User: The target is large ribosomal subunit protein bL9 from Elusimicrobiota.

Target sequence: MKVILRKDVKNLGMVGDIVEVKPGYGRNYLIPQGLAEVATEGAVKNWQLGAERRAKKIEAELKAAQAAASKLKDIVLTFTKSVNTEGVVFGSVNKADIYKALKELGHEIEKENIELNMPVKKLGETDVNIYFKPTVSAVIKVKIEPVVVEAK

Starting minibinder: MSEELKEILKKYNIYSAEQMRLLLYVAFVKILKGEKDAYEIAFKNKEDFEKFYRLARKYLLEQQ

Structure prediction before any mutation:
């Protein structure tokens, strides 16, 4: 008999799979346990229509995320930090600083999605990854420019 | 989880089982509709897509 899986079943398939099973297994275990339903023509059609609707929504969200990520292409966030005459940088650039700079440019990015393990302290450009969705991210550049502070 | 799967997940910034299920679901529907370019939803090439589809399904079913 053919059944539509309502849940993932180890060694049989994932939710939504249509599988052939022995009639006893289907009638006495899978169906009573709510793990599957009989794959009638109506049940299959109804499941497929729902799956197409959900997939279309997910794909639209991926496309929107791809468009948002493309707007970050080639962005360079420039920060100015004081340096002493020995080249020591005072301060750093953290996620909060990057968040604020992106927001001022009109990009609403959550702090959690700014992939930064440690605050940026080095002069010059550092690549920072911005996560949007699975398979969708963008790399921006964080640039630290020096202002030399001389004691007189 | 296999090293092949780990490499694909890292390459495409896929961090959780939930994210794997989401991509598998869209891929499954596109394959069911007979779309030839199903891999283009999120993958750079057909080889990466086919590895992901096979390995991620296997991994998720073993976690039951």
């Amino acid at each position: 008999m053919k059944v539509i899986l309502r849940k993932d079943v180890k060694n049989l398939g994932m939710v939504g799979d249509i599988v052939e099973v022995k009639p006893g297994y289907g009638r006495n275990y899978l169906i009573p346990q709510g793990l599957a339903e009989v794959a009638t023509e109506g049940a299959v059609k109804n499941w497929q229509l729902g799956a197409e609707r959900r997939a279309k929504k997910i794909e639209a969200e991926l496309k929107a995320a791809q468009a948002a990520a493309s707007k970050l292409k080639d962005i360079v966030l420039t920060f100015t930090k004081s340096v002493n005459t020995e080249g020591v940088v005072f301060g750093s650039v953290n996620k909060a600083d990057i968040y604020k700079a992106l927001k001022e440019l009109g990009h609403e990015i959550e702090k959690e999605n700014i992939e930064l393990n440690m605050p940026v302290k080095k002069l010059g450009e550092t690549d920072v990854n911005i996560y949007f969705k699975p398979t969708v991210s963008a790399v921006i550049k964080v640039k630290i420019e020096p202002v030399v502070v001389e004691a007189k | 989880m296999s090293e092949e799967l780990k490499e694909i997940l890292k390459k495409y910034n896929i961090y959780s089982a939930e994210q794997m299920r989401l991509l598998l679901y869209v891929a499954f529907v596109k394959i069911l509709k007979g779309e030839k370019d199903a891999y283009e939803i999120a993958f750079k090439n057909k080889e990466d897509f086919e590895k992901f589809y096979r390995l991620a399904r296997k991994y998720l079913l073993e976690q039951q």

Expert: All structures and outcomes here are computed predictions of the interface, with no experimental check.

User: The first step is I14R, in a binder loop. What does it do?

Expert: Ile14 rests against the target's Thr135. The edit brings a large predicted loss, and the binder has no reliable placement. A long, charged side chain probably suits this close contact poorly.

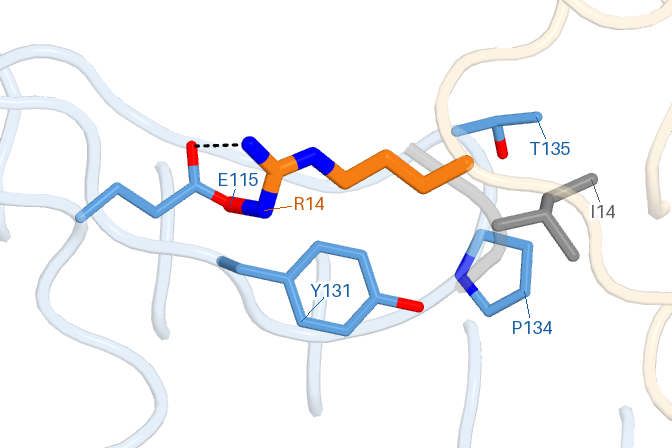
I14R near target Glu115, Tyr131, Pro134 and Thr135, with the old side chain gray, the new one orange and target residues blue. These views use one predicted model apiece and draw its polar contacts as dashes; some don't hold up in repeat predictions, and the text doesn't count them.

User: What about Y15F, V26K and I41L together?

Expert: Loop residue Tyr15 hydrogen-bonds to target Glu115 and touches Tyr131. Val26, in helix 2, meets target Ala55 and Ile58, while the backbone of loop residue Ile41 hydrogen-bonds to target Gln66. The modelled interface deteriorates sharply, leaving the pose uncertain. Losing the tyrosine hydroxyl or putting a charge on a nonpolar patch could each hurt, but their effects cannot be separated.

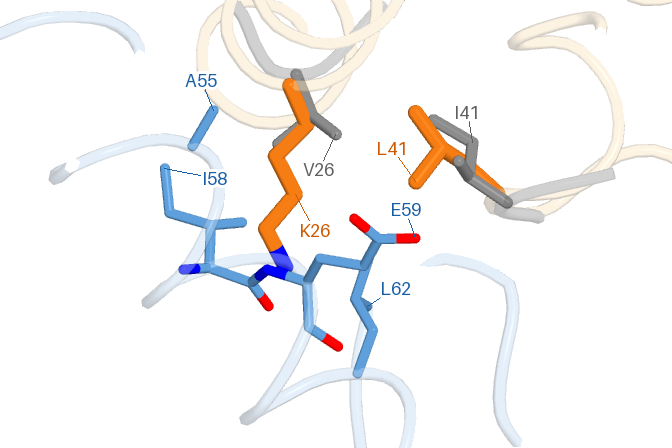
V26K and I41L laid onto the earlier pose, with target Ala55, Ile58, Glu59 and Leu62.

User: And K33R, in helix 2?

Expert: Lys33 lies against target Glu52. The edit is predicted to be neutral, so the starting design remains the incumbent. Arginine keeps that contact and adds a salt bridge to Glu52, but it also nears the target's positive Lys56, which may cancel the benefit.

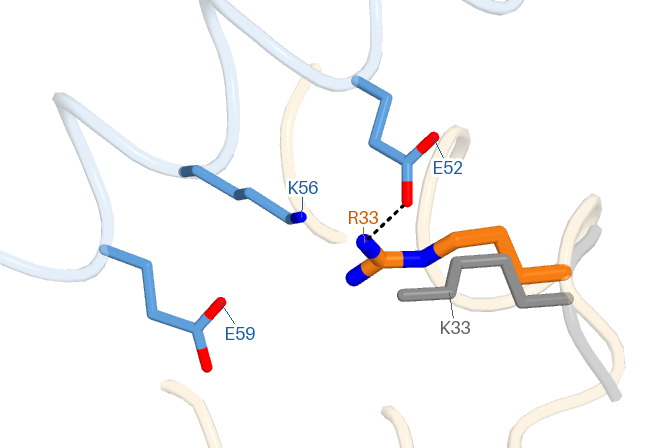
K33R with target Glu52, Lys56 and Glu59.

User: What happens when R21E reverses a charge in the same helix?

Expert: Arg21 forms a salt bridge with target Asp8. Computed binding goes down, and no dependable pose emerges. Glutamate cannot make that bridge and may repel the aspartate.

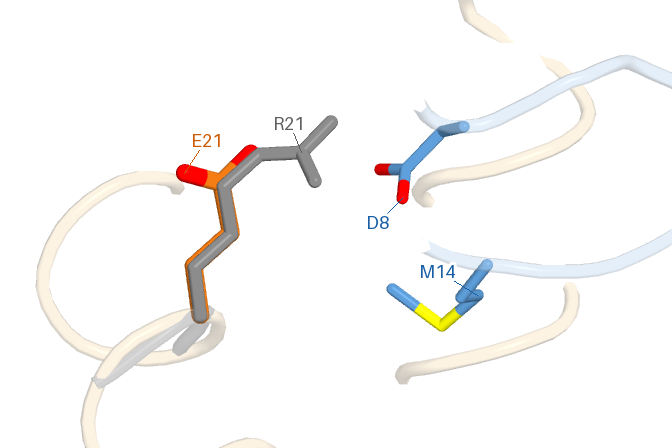
R21E with target Asp8 and Met14.

User: How does L60F fare, in helix 3?

Expert: Leu60 touches target Met14. The edit is predicted to be beneficial and joins the incumbent. Phenylalanine keeps the same partner, and its broad ring may cover the methionine better. The gain comes even though binder Ile41 loses its backbone hydrogen bond to target Gln66.

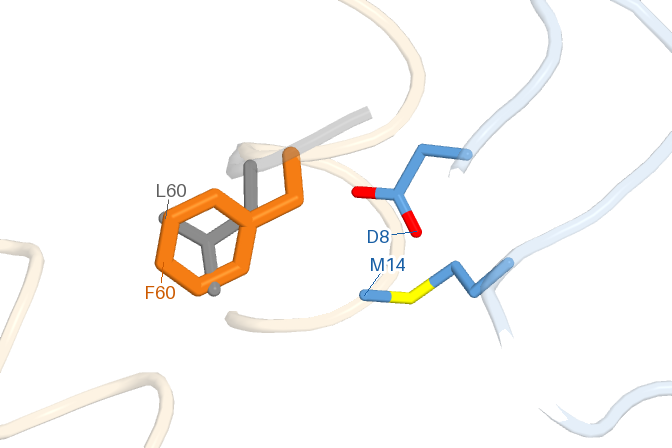
L60F with target Asp8 and Met14.

User: What does V26T do?

Expert: Val26 sits against Ala55 and Ile58 on the target's helix. The variant ranks far worse, and its placement is doubtful. Threonine has nearly valine's shape but trades a methyl for a hydroxyl, so polarity on this nonpolar patch is the likely problem. That would also fit the earlier variant containing Lys26.

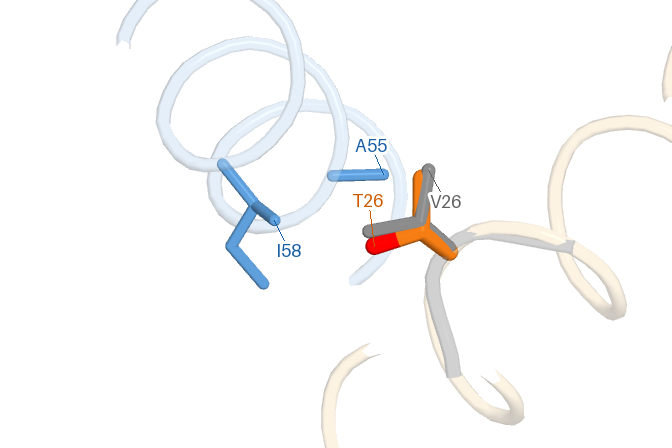
V26T with target Ala55 and Ile58.

User: And N13H, in the binder's first loop?

Expert: Asn13 touches target Tyr131 and hydrogen-bonds to Ser137. Computed binding is essentially unchanged, and the incumbent stays. His13 still touches Tyr131, and a backbone hydrogen bond to that residue replaces the bond to Ser137, plausibly an even trade.

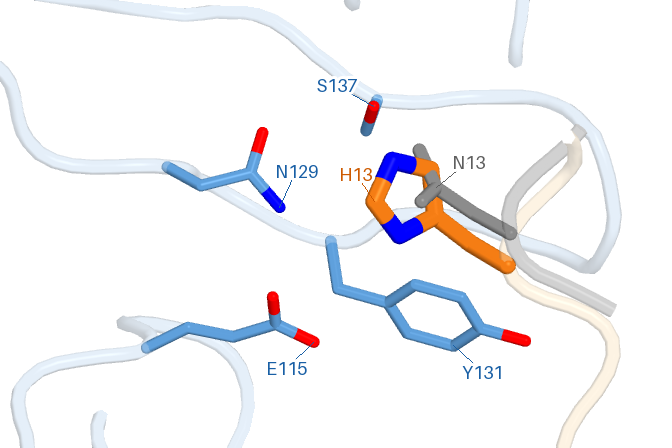
N13H with target Glu115, Asn129, Tyr131 and Ser137.

User: What about R57P, in helix 3?

Expert: Arg57 lies along target Met14 and forms a salt bridge with Asp17. The predicted loss is large, with no trustworthy pose. Proline removes the charge and the long side chain, and it lacks the backbone NH that a helix uses for hydrogen bonding. Lost contacts and a distorted helix could both contribute.

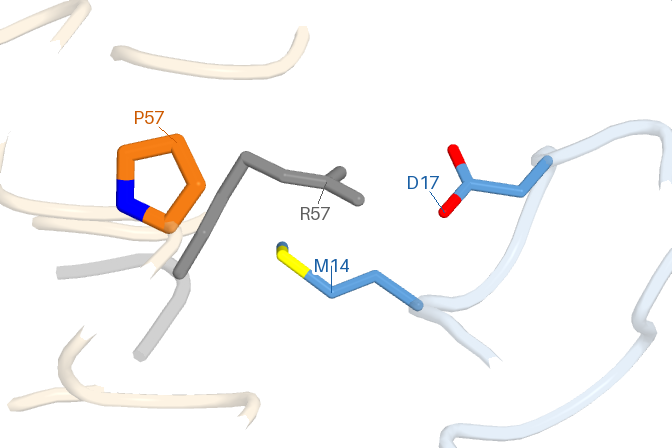
R57P with target Met14 and Asp17.

User: How does F28I compare with the incumbent?

Expert: Phe28, in helix 2, rests on target Gly16 and Trp47. The variant ranks worse. Isoleucine makes no consistent contact with the target, suggesting that being hydrophobic is insufficient here without the ring's reach.

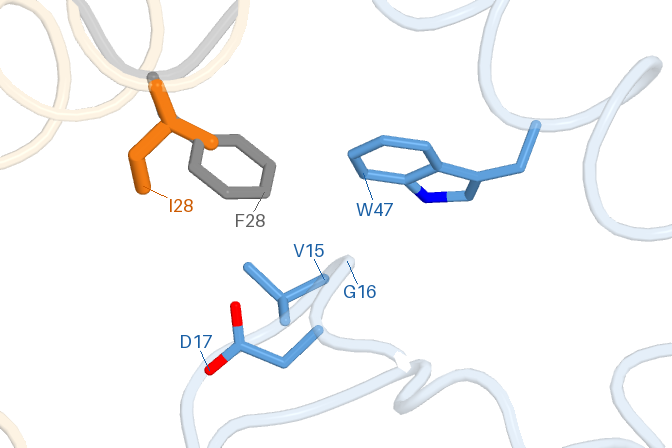
F28I with target Val15, Gly16, Asp17 and Trp47.

User: And L22F, also in helix 2?

Expert: Leu22 only grazes target Ile58 in the incumbent. The edit is predicted to be strongly deleterious, and the binder's position becomes uncertain. So light a contact does not explain the size of the loss, though the rigid ring may crowd the interface or the binder's own core.

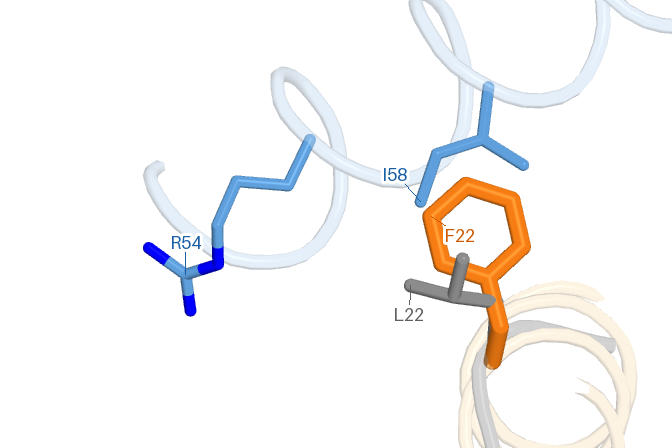
L22F with target Arg54 and Ile58.

User: What does R21A do?

Expert: Arg21 still pairs with target Asp8. Alanine gives a predicted loss, again without a reliable pose. Since both neutral alanine and negative glutamate do worse, the missing arginine and its salt bridge offer a simpler explanation than repulsion alone.

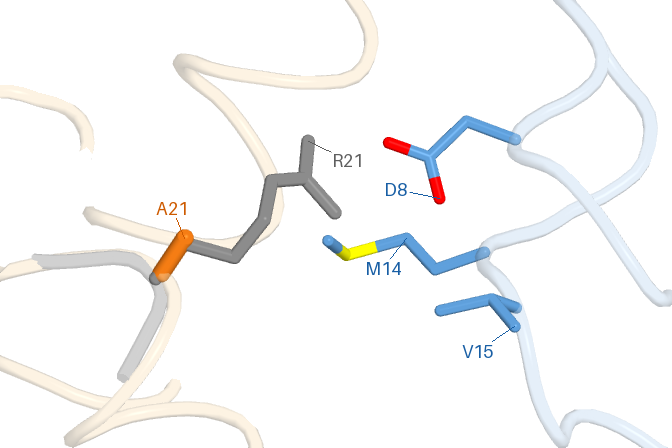
R21A laid onto the earlier pose, with target Asp8, Met14 and Val15.

User: What about L61Y, near the end of helix 3?

Expert: Leu61 nestles against target Gly13 and Met14. The modelled interface deteriorates. Tyrosine touches target Asn11, Leu12 and Gly13 and hydrogen-bonds to the Asn11 backbone, but it leaves Met14. Elsewhere, binder Asn13 loses its contact with target Tyr131. The new contacts apparently fail to make up for those given up.

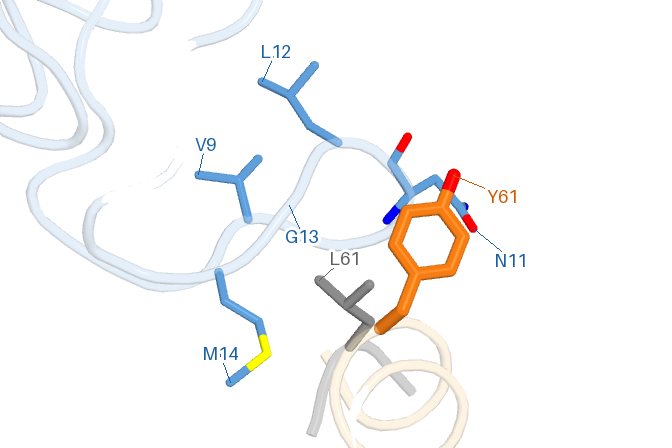
L61Y with target Val9, Asn11, Leu12, Gly13 and Met14.

User: How does Y15R fare?

Expert: From its loop, Tyr15 hydrogen-bonds to target Glu115 and touches both that residue and Tyr131. Computed binding goes up substantially, and the edit is carried forward alongside L60F. Arginine forms a salt bridge with Glu115 while staying against Tyr131. It probably suits this spot because its flat, positive end can both pair with a carboxylate and lie on an aromatic ring. Nearby, binder Asn13 exchanges its hydrogen bond to target Ser137 for a backbone bond to Tyr131.

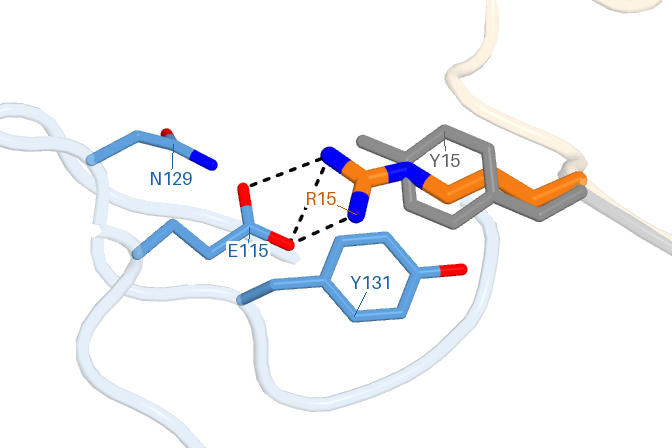
Y15R with target Glu115, Asn129 and Tyr131.

User: And L23K, in helix 2?

Expert: Leu23 leans on Pro134 in a target loop. The variant ranks far worse than the incumbent and has no convincing placement. The proline ring offers nonpolar surface and nothing to balance a charge, so lysine is likely a poor match.

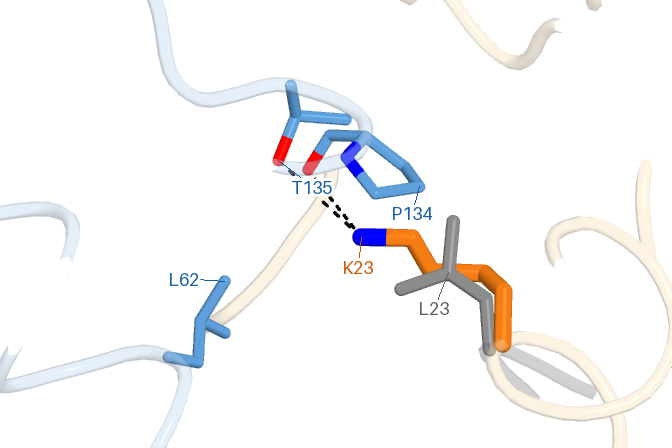
L23K with target Leu62, Pro134 and Thr135.

User: What about combining Y25Q, L32R and A42G?

Expert: In helix 2, Tyr25 covers target Ala51, Arg54 and Ala55, and Leu32 touches target Trp47. Loop residue Ala42 meets target Thr135. The modelled interface improves, so all three edits enter the incumbent. Gln25 now contacts target Ile58, Arg32 lies against Gln48, and Gly42 just brushes Gln66 and Thr135. These contacts do not clearly explain the gain, and no single edit can take the credit.

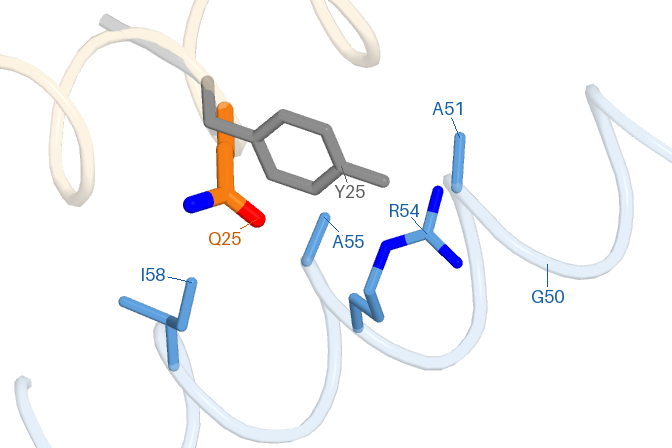
Y25Q with target Gly50, Ala51, Arg54, Ala55 and Ile58.

User: What does L23F do?

Expert: Leu23 now touches target Pro134 and Thr135. The edit is predicted to be deleterious, and leucine stays. Phenylalanine keeps both contacts and also reaches target Leu62, so the contacts alone do not explain the loss. Taken with the lysine result, this suggests that the site prefers a nonpolar side chain of leucine's size and shape.

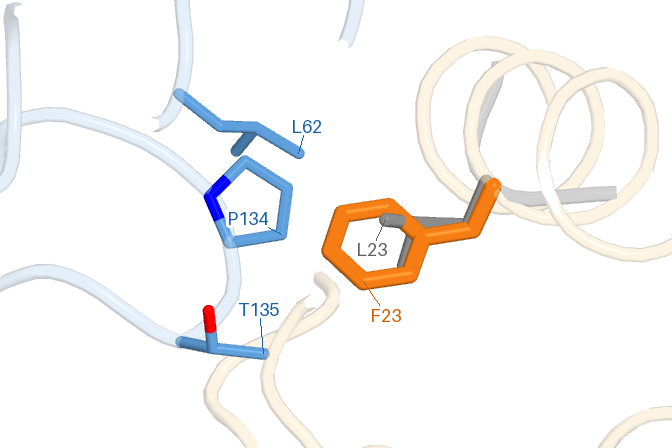
L23F with target Leu62, Pro134 and Thr135.

User: Which design is best overall?

Expert: The incumbent carrying Y15R, Y25Q, L32R, A42G and L60F. It ranks far better than the start, and its interface is predicted with confidence.

Final sequence: MSEELKEILKKYNIRSAEQMRLLLQVAFVKIRKGEKDAYEIGFKNKEDFEKFYRLARKYFLEQQ

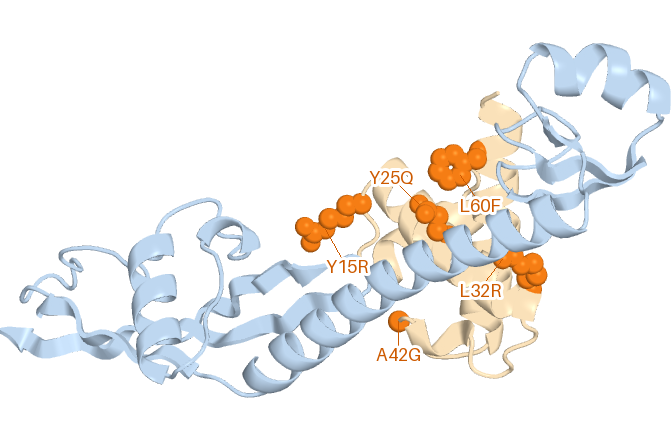
The final complex, with the target pale blue, the binder pale orange and side chains that differ from the start as orange spheres.

User: What does this target want from a binder?

Expert: The predictions favor positive side chains facing the target's acidic residues: binder Arg15 at Glu115, Arg21 at Asp8 and Arg57 at Asp17. Arg15 brings the largest predicted gain. Binder Lys30 also pairs with target Glu59, though that position is untested. An added salt bridge need not help if a like charge sits close by, as at binder position 33.

They also favor well-fitted nonpolar side chains in three areas. Binder Ile14 and Leu23 cover target Pro134 and Thr135, beside the hydrogen bonds that binder Tyr12, Asn13 and Gln19 make to this part of the target. Binder Leu22, Val26 and Val29 line the target helix from Ala51 to Ile58. Binder Leu24, Phe60 and Leu61 surround target Met14. Phenylalanine is also preferred to isoleucine at binder position 28, although it makes no steady target contact in the final model.

On the binder, the predictions argue against charge at 14 and 23, polarity at 26, losing the arginine at 21, and proline at 57. Aromatic bulk is favored only selectively: a ring in place of leucine is predicted to help at 60 but to hurt at 22, 23 and 61.